# Side-chain substitutions in a nanobody against ENPP4

A helical threonine, the catalytic nucleophile of the human phosphodiesterase ENPP4 (UniProt Q9Y6X5), lies within the site examined here. Every structure and binding outcome below comes from computation, not measurement.

Target: LPPKLLLVSFDGFRADYLKNYEFPHLQNFIKEGVLVEHVKNVFITKTFPNHYSIVTGLYEESHGIVANSMYDAVTKKHFSDSNDKDPFWWNEAVPIWVTNQLQENRSSAAAMWPGTDVPIHDTISSYFMNYNSSVSFEERLNNITMWLNNSNPPVTFATLYWEEPDASGHKYGPEDKENMSRVLKKIDDLIGDLVQRLKMLGLWENLNVIITSDHGMTQCSQDRLINLDSCIDHSYYTLIDLSPVAAILPKINRTEVYNKLKNCSPHMNVYLKEDIPNRFYYQHNDRIQPIILVADEGWTIVLNESSQKLGDHGYDNSLPSMHPFLAAHGPAFHKGYKHSTINIVDIYPMMCHILGLKPHPNNGTFGHTKCLLVDQWCI

Starting nanobody: EVQLVESGGGVVQPGRSLRLSCAASGFTFSRYAMHWVRQAPGKGLEWIGNIYHSGSTYYNPSLKSLVTISRDDSTNTLYLQMNSLRAEDTAIYYCAKDYWGEARTSFFDYWGKGTLVTVSS

Co-folded model of the target and the binder:
């Protein structure tokens, strides 16, 4: 039988939520599988970039989804959550579901994972859902399990995406223990439902399951605002993205715009594109704007207005608050093993190994994850 | 406080045109993408299209030839021009404000109360 893999993301699941809240169902999942306590994600620590990094093994500069908001000056195209369907944006890389589906006698299925409702390199999963946030987790799970059980050629790779705890993290902030406890309990119940459903359908014993996330969440405050309009007249630039990493396309000389911004706030770093720290791997793509502004953790860049968010993400990827976790269970994985840290780009070559796929060139290191796998020497 | 107030709805005959307005206040209107969404009786929400602060527009493919979205940043007003109206265009029409850099949110953060358009012969 071909190996099968289900990749699940709970958006905005901060790694230390595991230590700070109770997760009986997720802890049972981990007990019989593996845990990676911290996954170092890519900068910018935002949803679209990190989900595409998981499935391509590439840094953002290489896969081309460099932020949740992008603009291409040549074609005059915009990218955003409401306008994410143009293959133009996604075609700079090949995600694993495309590689998988092009194999003889294999198909892929998707329930809401970013990019899976877009034909990429003229290929879209045989089974997918158009993105719709009102579709319940149960319906997403029902579709995925139906496709895993009843498809010809068989579905060997499936993805499932859920918007929480990210949405609640933005609304309440990660420090709101009462509301976040309630939210995280609901998520643990969903994980319990997922495992129970897989067991009831006879899928559990032979399916590899990865539960992970794209980023964490940090606390914001009305006391920590950076008013961009106080520093620079908006006529001097086109704003492409705002907070916590602003993307600035100058309308006048770039050096003049930089000079107006560089002393705007002690809580914000201002980078010319060529001066972006090398450790971000965030420079070599035309979609990265000539100037970026990077707010300190917990600070919000605003346009002369208040912010409604009590939590946010997108900050420096060295911050533990930006890191998600990874847990996995299935025949490819050890039982009861904990690992401290991997890079988010390492997930792709591991998945390719599990599925018997030849990975495209990527930034991941298979050696970082081989200790999770039963068929590998861990030395 | 963010406020969005739609106007211009009413009863209109099939084949006619109608222009809806959305007056915005409480935020820097010129810096945000704005959306139109509708809800027909007994149906879910249907995204009509948007307009970015740059002036670029994107439309639901099923409505692309029938609608035009524009904005006037000097008056903080968003417009929806609808042409060749049909009975199935009967709906409550909402304007909505986008957030910068959001992904996979459940909804736009601010909506108007809507304006009813009834297309009847």
């Amino acid at each position: 039988l071909p190996p099968k893999l289900l990749l699940v993301s709970f958006d905005g699941f901060r790694a230390d939520y595991l230590k700070n809240y109770e997760f009986p169902h997720l802890q049972n999942f981990i007990k019989e599988g593996v845990l990676v306590e911290h996954v170092k994600n890519v900068f910018i620590t935002k949803t679209f970039p990190n989900h595409y990094s998981i499935v391509t093994g590439l840094y953002e500069e290489s896969h081309g989804i460099v932020a949740n908001s992008m603009y291409d000056a040549v074609t005059k195209k915009h990218f955003s959550d409401s306008n994410d369907k143009d293959p133009f944006w996604w075609n700079e890389a090949v995600p694993i579901w495309v590689t998988n589906q092009l194999q003889e006698n294999r198909s892929s299925a998707a329930a809401m994972w970013p990019g899976t409702d877009v034909p990429i390199h003229d290929t879209i999963s045989s089974y997918f859902m158009n993105y719709n946030s009102s579709v319940s987790f149960e319906e997403r799970l029902n579709n995925i399990t139906m496709w895993l059980n009843n498809s010809n050629p068989p579905v060997t790779f499936a993805t499932l995406y859920w918007e929480e705890p990210d949405a609640s993290g933005h609304k309440y902030g990660p420090e709101d223990k009462e509301n976040m406890s309630r939210v995280l309990k609901k998520i643990d119940d969903l994980i319990g439902d997922l495992v129970q459903r897989l067991k009831m359908l006879g899928l559990w014993e032979n399916l590899n399951v990865i539960i992970t996330s794209d980023h964490g969440m940090t606390q914001c405050s009305q006391d920590r605002l950076i008013n961009l309009d106080s520093c620079i007249d908006h006529s001097y630039y086109t704003l492409i993205d705002l907070s916590p990493v602003a993307a600035i396309l100058p309308k006048i000389n770039r050096t003049e715009v930089y000079n107006k911004l560089k002393n705007c706030s002690p809580h914000m770093n201002v980078y010319l594109k060529e001066d972006i720290p090398n450790r971000f791997y965030y420079q070599h793509n035309d979609r990265i704007q000539p100037i970026i502004l990077v707010a300190d953790e917990g600070w919000t860049i605003v346009l002369n207005e208040s912010s409604q968010k009590l939590g946010d993400h997108g900050y420096d990827n060295s911050l533990p608050s930006m890191h998600p976790f990874l847990a996995a269970h299935g025949p490819a994985f050890h039982k009861g093993y904990k690992h401290s840290t991997i890079n988010i780009v390492d997930i792709y070559p591991m998945m390719c190994h599990i599925l018997g796929l030849k990975p495209h060139p990527n930034n991941g290191t298979f050696g970082h994850t081989k200790c999770l796998l039963v068929d590998q020497w861990c030395i | 406080e963010v406020q969005l107030v739609e106007s211009g709805g009413g009863v209109v005959q099939p084949g006619r045109s109608l222009r809806l307005s959305c007056a915005a206040s409480g935020f820097t209107f010129s810096r945000y993408a704005m959306h139109w969404v509708r809800q027909a009786p007994g149906k879910g929400l249907e995204w009509i299209g948007n307009i970015y602060h740059s002036g670029s527009t994107y439309y639901n493919p099923s409505l692309k030839s029938l609608v035009t979205i524009s904005r006037d940043d000097s008056t903080n007003t968003l417009y929806l021009q609808m042409n060749s109206l049909r009975a199935e265009d009967t709906a409550i029409y909402y304007c909505a404000k986008d957030y910068w850099g959001e992904a996979r949110t459940s909804f736009f953060d601010y909506w108007g109360k809507g304006t009813l358009v009834t297309v009847s012969s």

Numbering is sequential along each chain. Substitutions are always in the binder, and the partners they contact are target residues. Each mutant is built on and compared with the template, the best design so far.

## A33->W

A33 in CDR1 has no stable target contact. The A33->W mutant is predicted to associate more readily than the starting design and becomes the template. The indole rests against target S80, probably bridging a gap that alanine cannot.

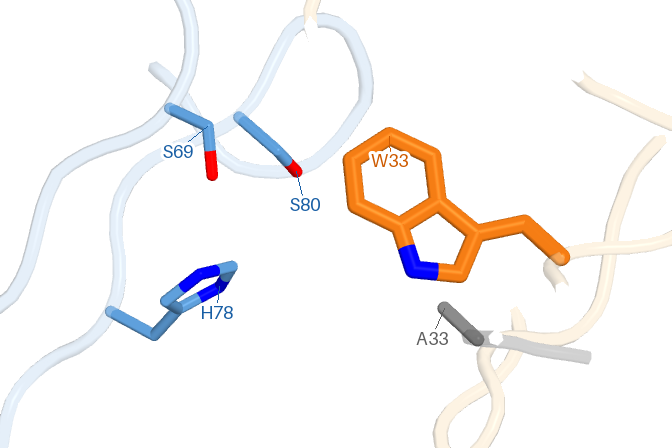
A33->W, with the old side chain gray, the new one orange, and target S69, H78 and S80 blue. Here and below, any dashes link polar atoms that lie close in one sampled model; a bond that most other predictions lack is treated as absent in the text.

## W33->A, K97->R, T105->Y

W33 rests on S80, while in CDR3 K97 grazes E305 and T105 grazes D166 and A167. According to the structural model, substituting all three leaves binding essentially unaffected. R97 forms a salt bridge with E305 and Y105 lies against A167 and H170, perhaps offsetting the lost tryptophan contact. The template stays.

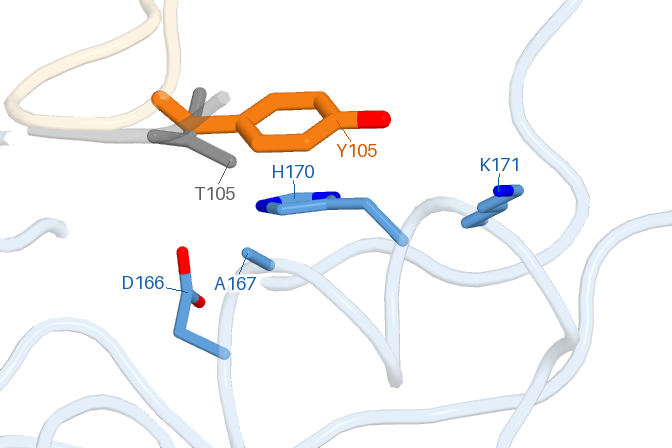
T105->Y beside target D166, A167, H170 and K171.

## W33->A, N50->E, K97->R

W33->A and K97->R now accompany N50->E in CDR2, where asparagine hydrogen-bonds to S82. This binder is predicted to underperform the template. E50 keeps that bond and R97 again pairs with E305, so the cost may lie in losing W33 or bringing negative charge near target D81 and D84.

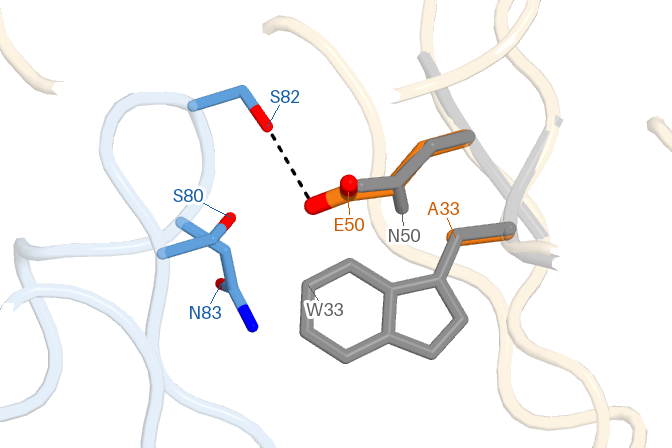
N50->E and W33->A near target S80, S82 and N83, with the old binder superimposed.

## W33->A, S54->E, K97->R

The same pair joins S54->E, at a CDR2 serine lacking a steady partner in the template. All told, the mutant is predicted to bind slightly more strongly, and all three substitutions carry forward. E54 hydrogen-bonds to H78, and R97 engages E305 as binder Y32 releases it. Together these polar contacts may outweigh the tryptophan.

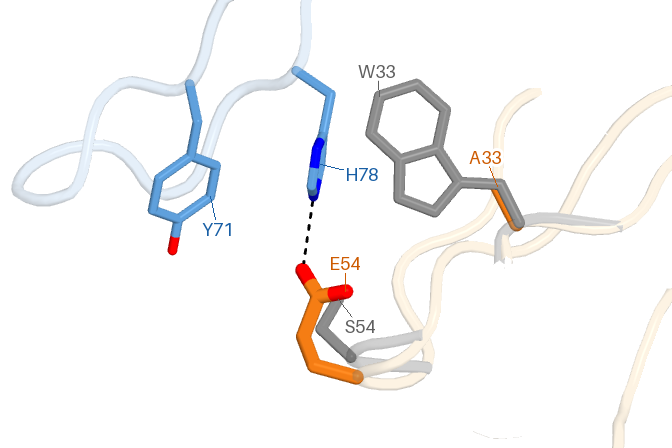
W33->A and S54->E with target Y71 and H78, with the old binder superimposed.

## E54->S, A103->G

E54 bonds to H78, and A103 in CDR3 nestles among T47, F48, N68 and D81. The mutant is expected to associate less readily than the template. S54 still bonds to H78, but G103 only brushes its neighbours. The missing methyl group plausibly matters, although the two effects cannot be separated.

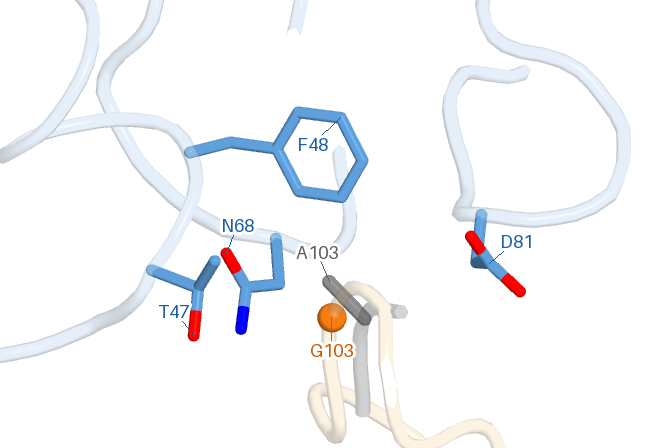
A103->G among target T47, F48, N68 and D81.

## R31->K, E54->S

E54->S recurs with R31->K in CDR1, where arginine forms a salt bridge with D229, bonds to Y237 and leans on H234 and L303. In the model, the pair decreases binding. K31 retains the other partners but loses D229, suggesting that the reach of arginine matters beyond its charge.

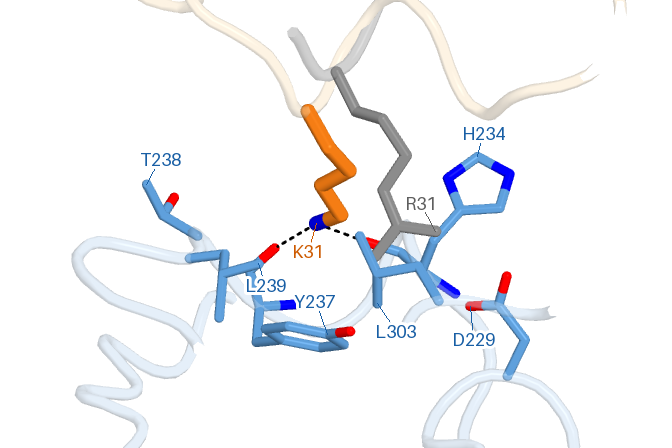
R31->K near target D229, H234, Y237 and L303.

## N50->Q, E54->S

N50 has no persistent contact in this template, whereas E54 bonds to H78. The binder carrying both substitutions falls short of the template in predicted binding. Q50 reaches S82, but binder W100 and G101 lose hydrogen bonds to L239 and D241. Both preceding mutants share these losses, which may implicate E54->S.

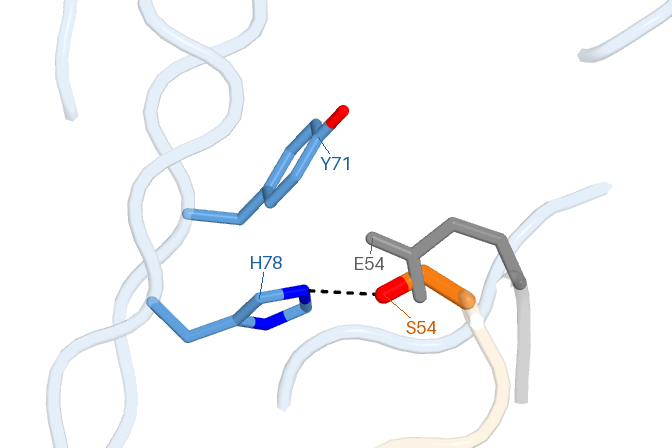
E54->S beside target Y71 and H78.

## E54->S, Y99->I

Here E54->S accompanies replacement of Y99, which lies against K309 from CDR3. Overall, the mutant is predicted to bind far more weakly. I99 still meets K309 and S54 contacts H78, while binder Y52 and Y58 lose contacts with H78. The local changes do not readily explain so large a drop.

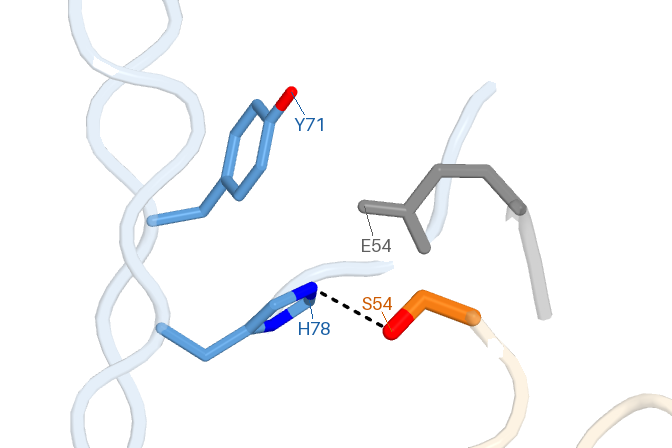
E54->S with target Y71 and H78.

## R31->M, Y32->N, S56->H, W100->F

R31 pairs with D229, Y32 skims L303 and E305, and S56 in CDR2 skims K76 and H78. W100 in CDR3 covers L303 and the L239–L242 strand. The mutant is predicted to associate about as readily as the template, which is retained. The salt bridge disappears, but M31 contacts H234, Y237, L239 and L303, and F100 still covers the strand. N32 has no steady partner, while H56 bonds to the K76 backbone and meets H78. Gains and losses apparently cancel.

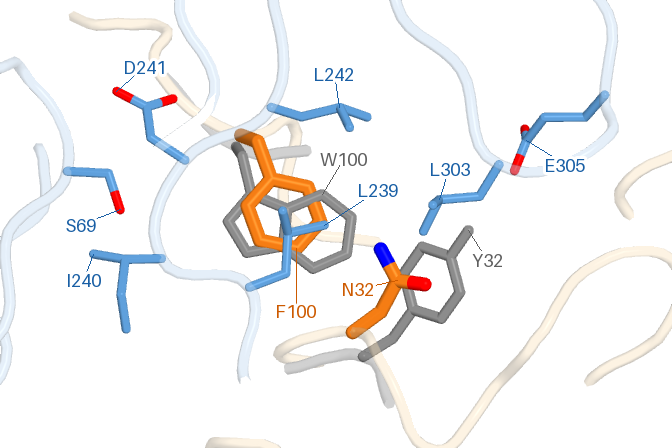
W100->F and Y32->N near target L239–L242, L303 and E305.

## E54->D, G55->D, D98->E, Y99->I, F107->A

E54 bonds to H78 and Y99 touches K309, while G55 in CDR2 and D98 and F107 in CDR3 lack stable partners. According to the model, these substitutions increase binding, and all five enter the template. D54 keeps the H78 bond, E98 brushes S80 and A107 settles against D81, with D55 and I99 making no lasting contact. A smaller residue at 107 may fit better, but no substitution is isolated.

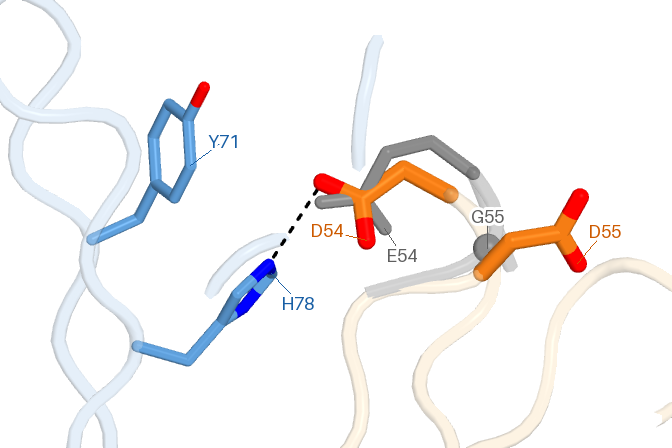
E54->D and G55->D beside target Y71 and H78.

## R31->N, W100->Y

R31 bridges to D229, and W100 both covers the strand and bonds to the L239 backbone. The modelled mutant probably underperforms the template. N31 retains only H234, and Y100 stays on the strand without the backbone bond or the L303 contact. Either loss could contribute.

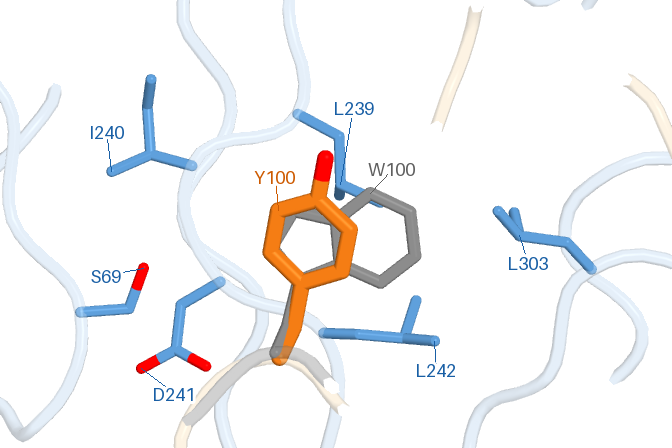
W100->Y against target L239–L242 and L303.

## E98->H, A107->S

E98 lightly touches S80, and A107 rests on D81. Taken together, the substitutions are predicted to strengthen binding, and both are kept. S107 hydrogen-bonds to D81, while H98 still only brushes S80. Adding a hydroxyl donor and removing a negative charge may both suit this acidic loop.

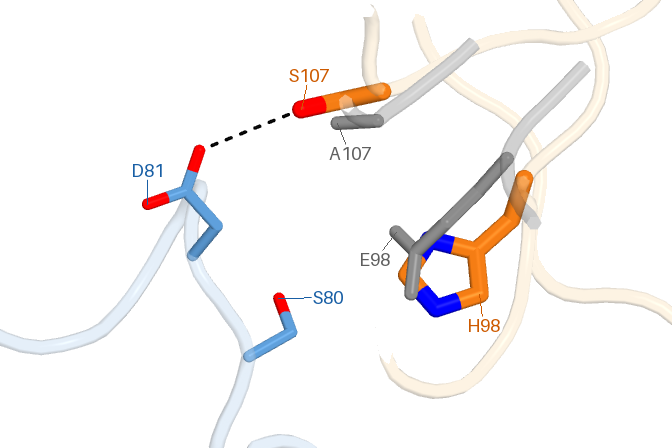
A107->S and E98->H beside target S80 and D81.

## R31->K, Y52->T

R31 holds D229, and Y52 in CDR2 lies on H78 while bonding to S80 and N83. The mutant is expected to associate far less readily than the template. K31 keeps only H234, and T52 has no steady partner, so two anchors are probably weakened at once.

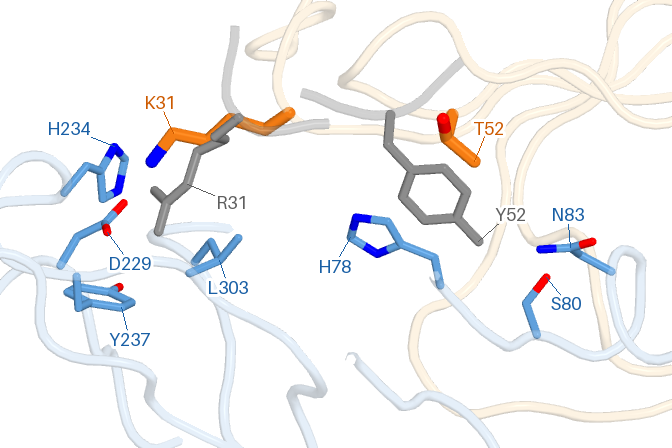
R31->K and Y52->T with target H78, S80, N83, D229 and H234.

## A103->V

A103 sits against T47, F48 and N68. In the structural model, A103->V leaves binding about unchanged, and alanine stays. Valine keeps these contacts and adds D81, suggesting room for modest bulk but little reward for it.

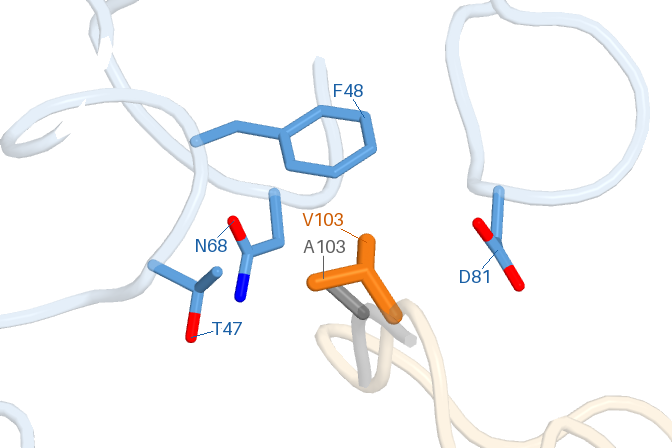
A103->V among target T47, F48, N68 and D81.

## S30->D, S107->A

S30 in CDR1 has no regular partner, while S107 bonds to D81. This binder is predicted to trail the template slightly. D30 scarcely reaches H234, and A107 only grazes S82. Loss of the D81 bond is a likely cause, although the added charge may contribute.

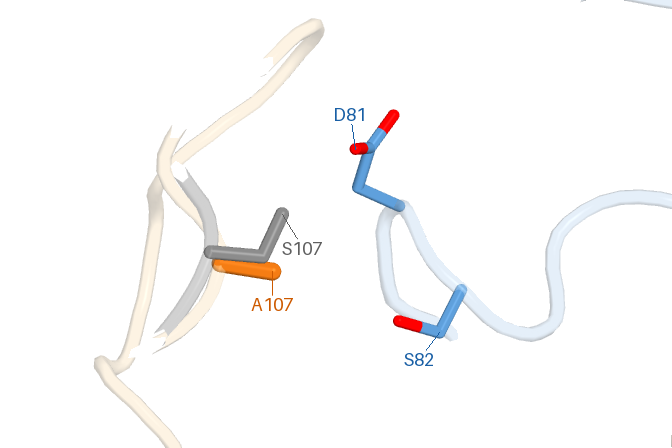
S107->A beside target D81 and S82.

## S56->E, H98->Q, S107->H

S56 skims K76 and H78, H98 skims S80, and S107 bonds to D81. All told, the mutant is predicted to bind much like the template and is not adopted. E56 meets H78, Q98 remains marginal, and H107 rests on D81 while bonding to S82, perhaps exchanging one polar contact for another.

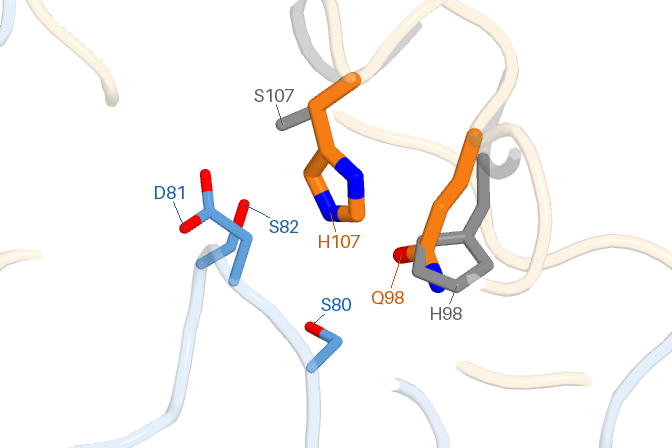
S107->H and H98->Q near target S80, D81 and S82.

## The resulting design

The best design is the E98->H, A107->S mutant, predicted to bind far better than the start. It differs from the start by S54->D, G55->D, K97->R, D98->H, Y99->I and F107->S.

Final sequence: EVQLVESGGGVVQPGRSLRLSCAASGFTFSRYAMHWVRQAPGKGLEWIGNIYHDDSTYYNPSLKSLVTISRDDSTNTLYLQMNSLRAEDTAIYYCARHIWGEARTSSFDYWGKGTLVTVSS

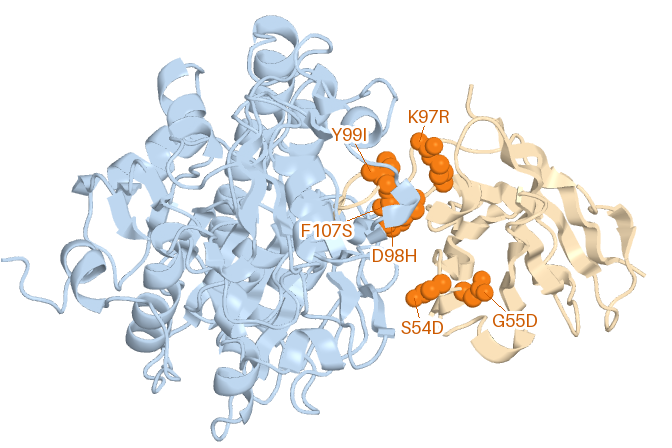
The final complex, with the target pale blue, the binder pale orange and side chains that differ from the start as orange spheres.

## What the target asks of a binder

Most substitutions come in groups, so individual preferences are inferences. Along target H78–D84, the predictions favor tyrosine at binder position 52, an acidic hydrogen-bonding residue at 54, a polar donor at 107 and possibly an uncharged residue at 98. Elsewhere they favor arginines at 31 and 97 facing target D229 and E305, a large aromatic at 100 over the L239–L242 strand, and alanine or valine at 103 beside target T47 and F48. Binder R104 pairs with D81 and D84 amid target aromatics, and binder E102 pairs with K309, although neither is varied.

The predictions discourage combinations containing lysine or probably asparagine at 31, glutamate or glutamine at 50, threonine at 52, a return to serine at 54, or glycine at 103.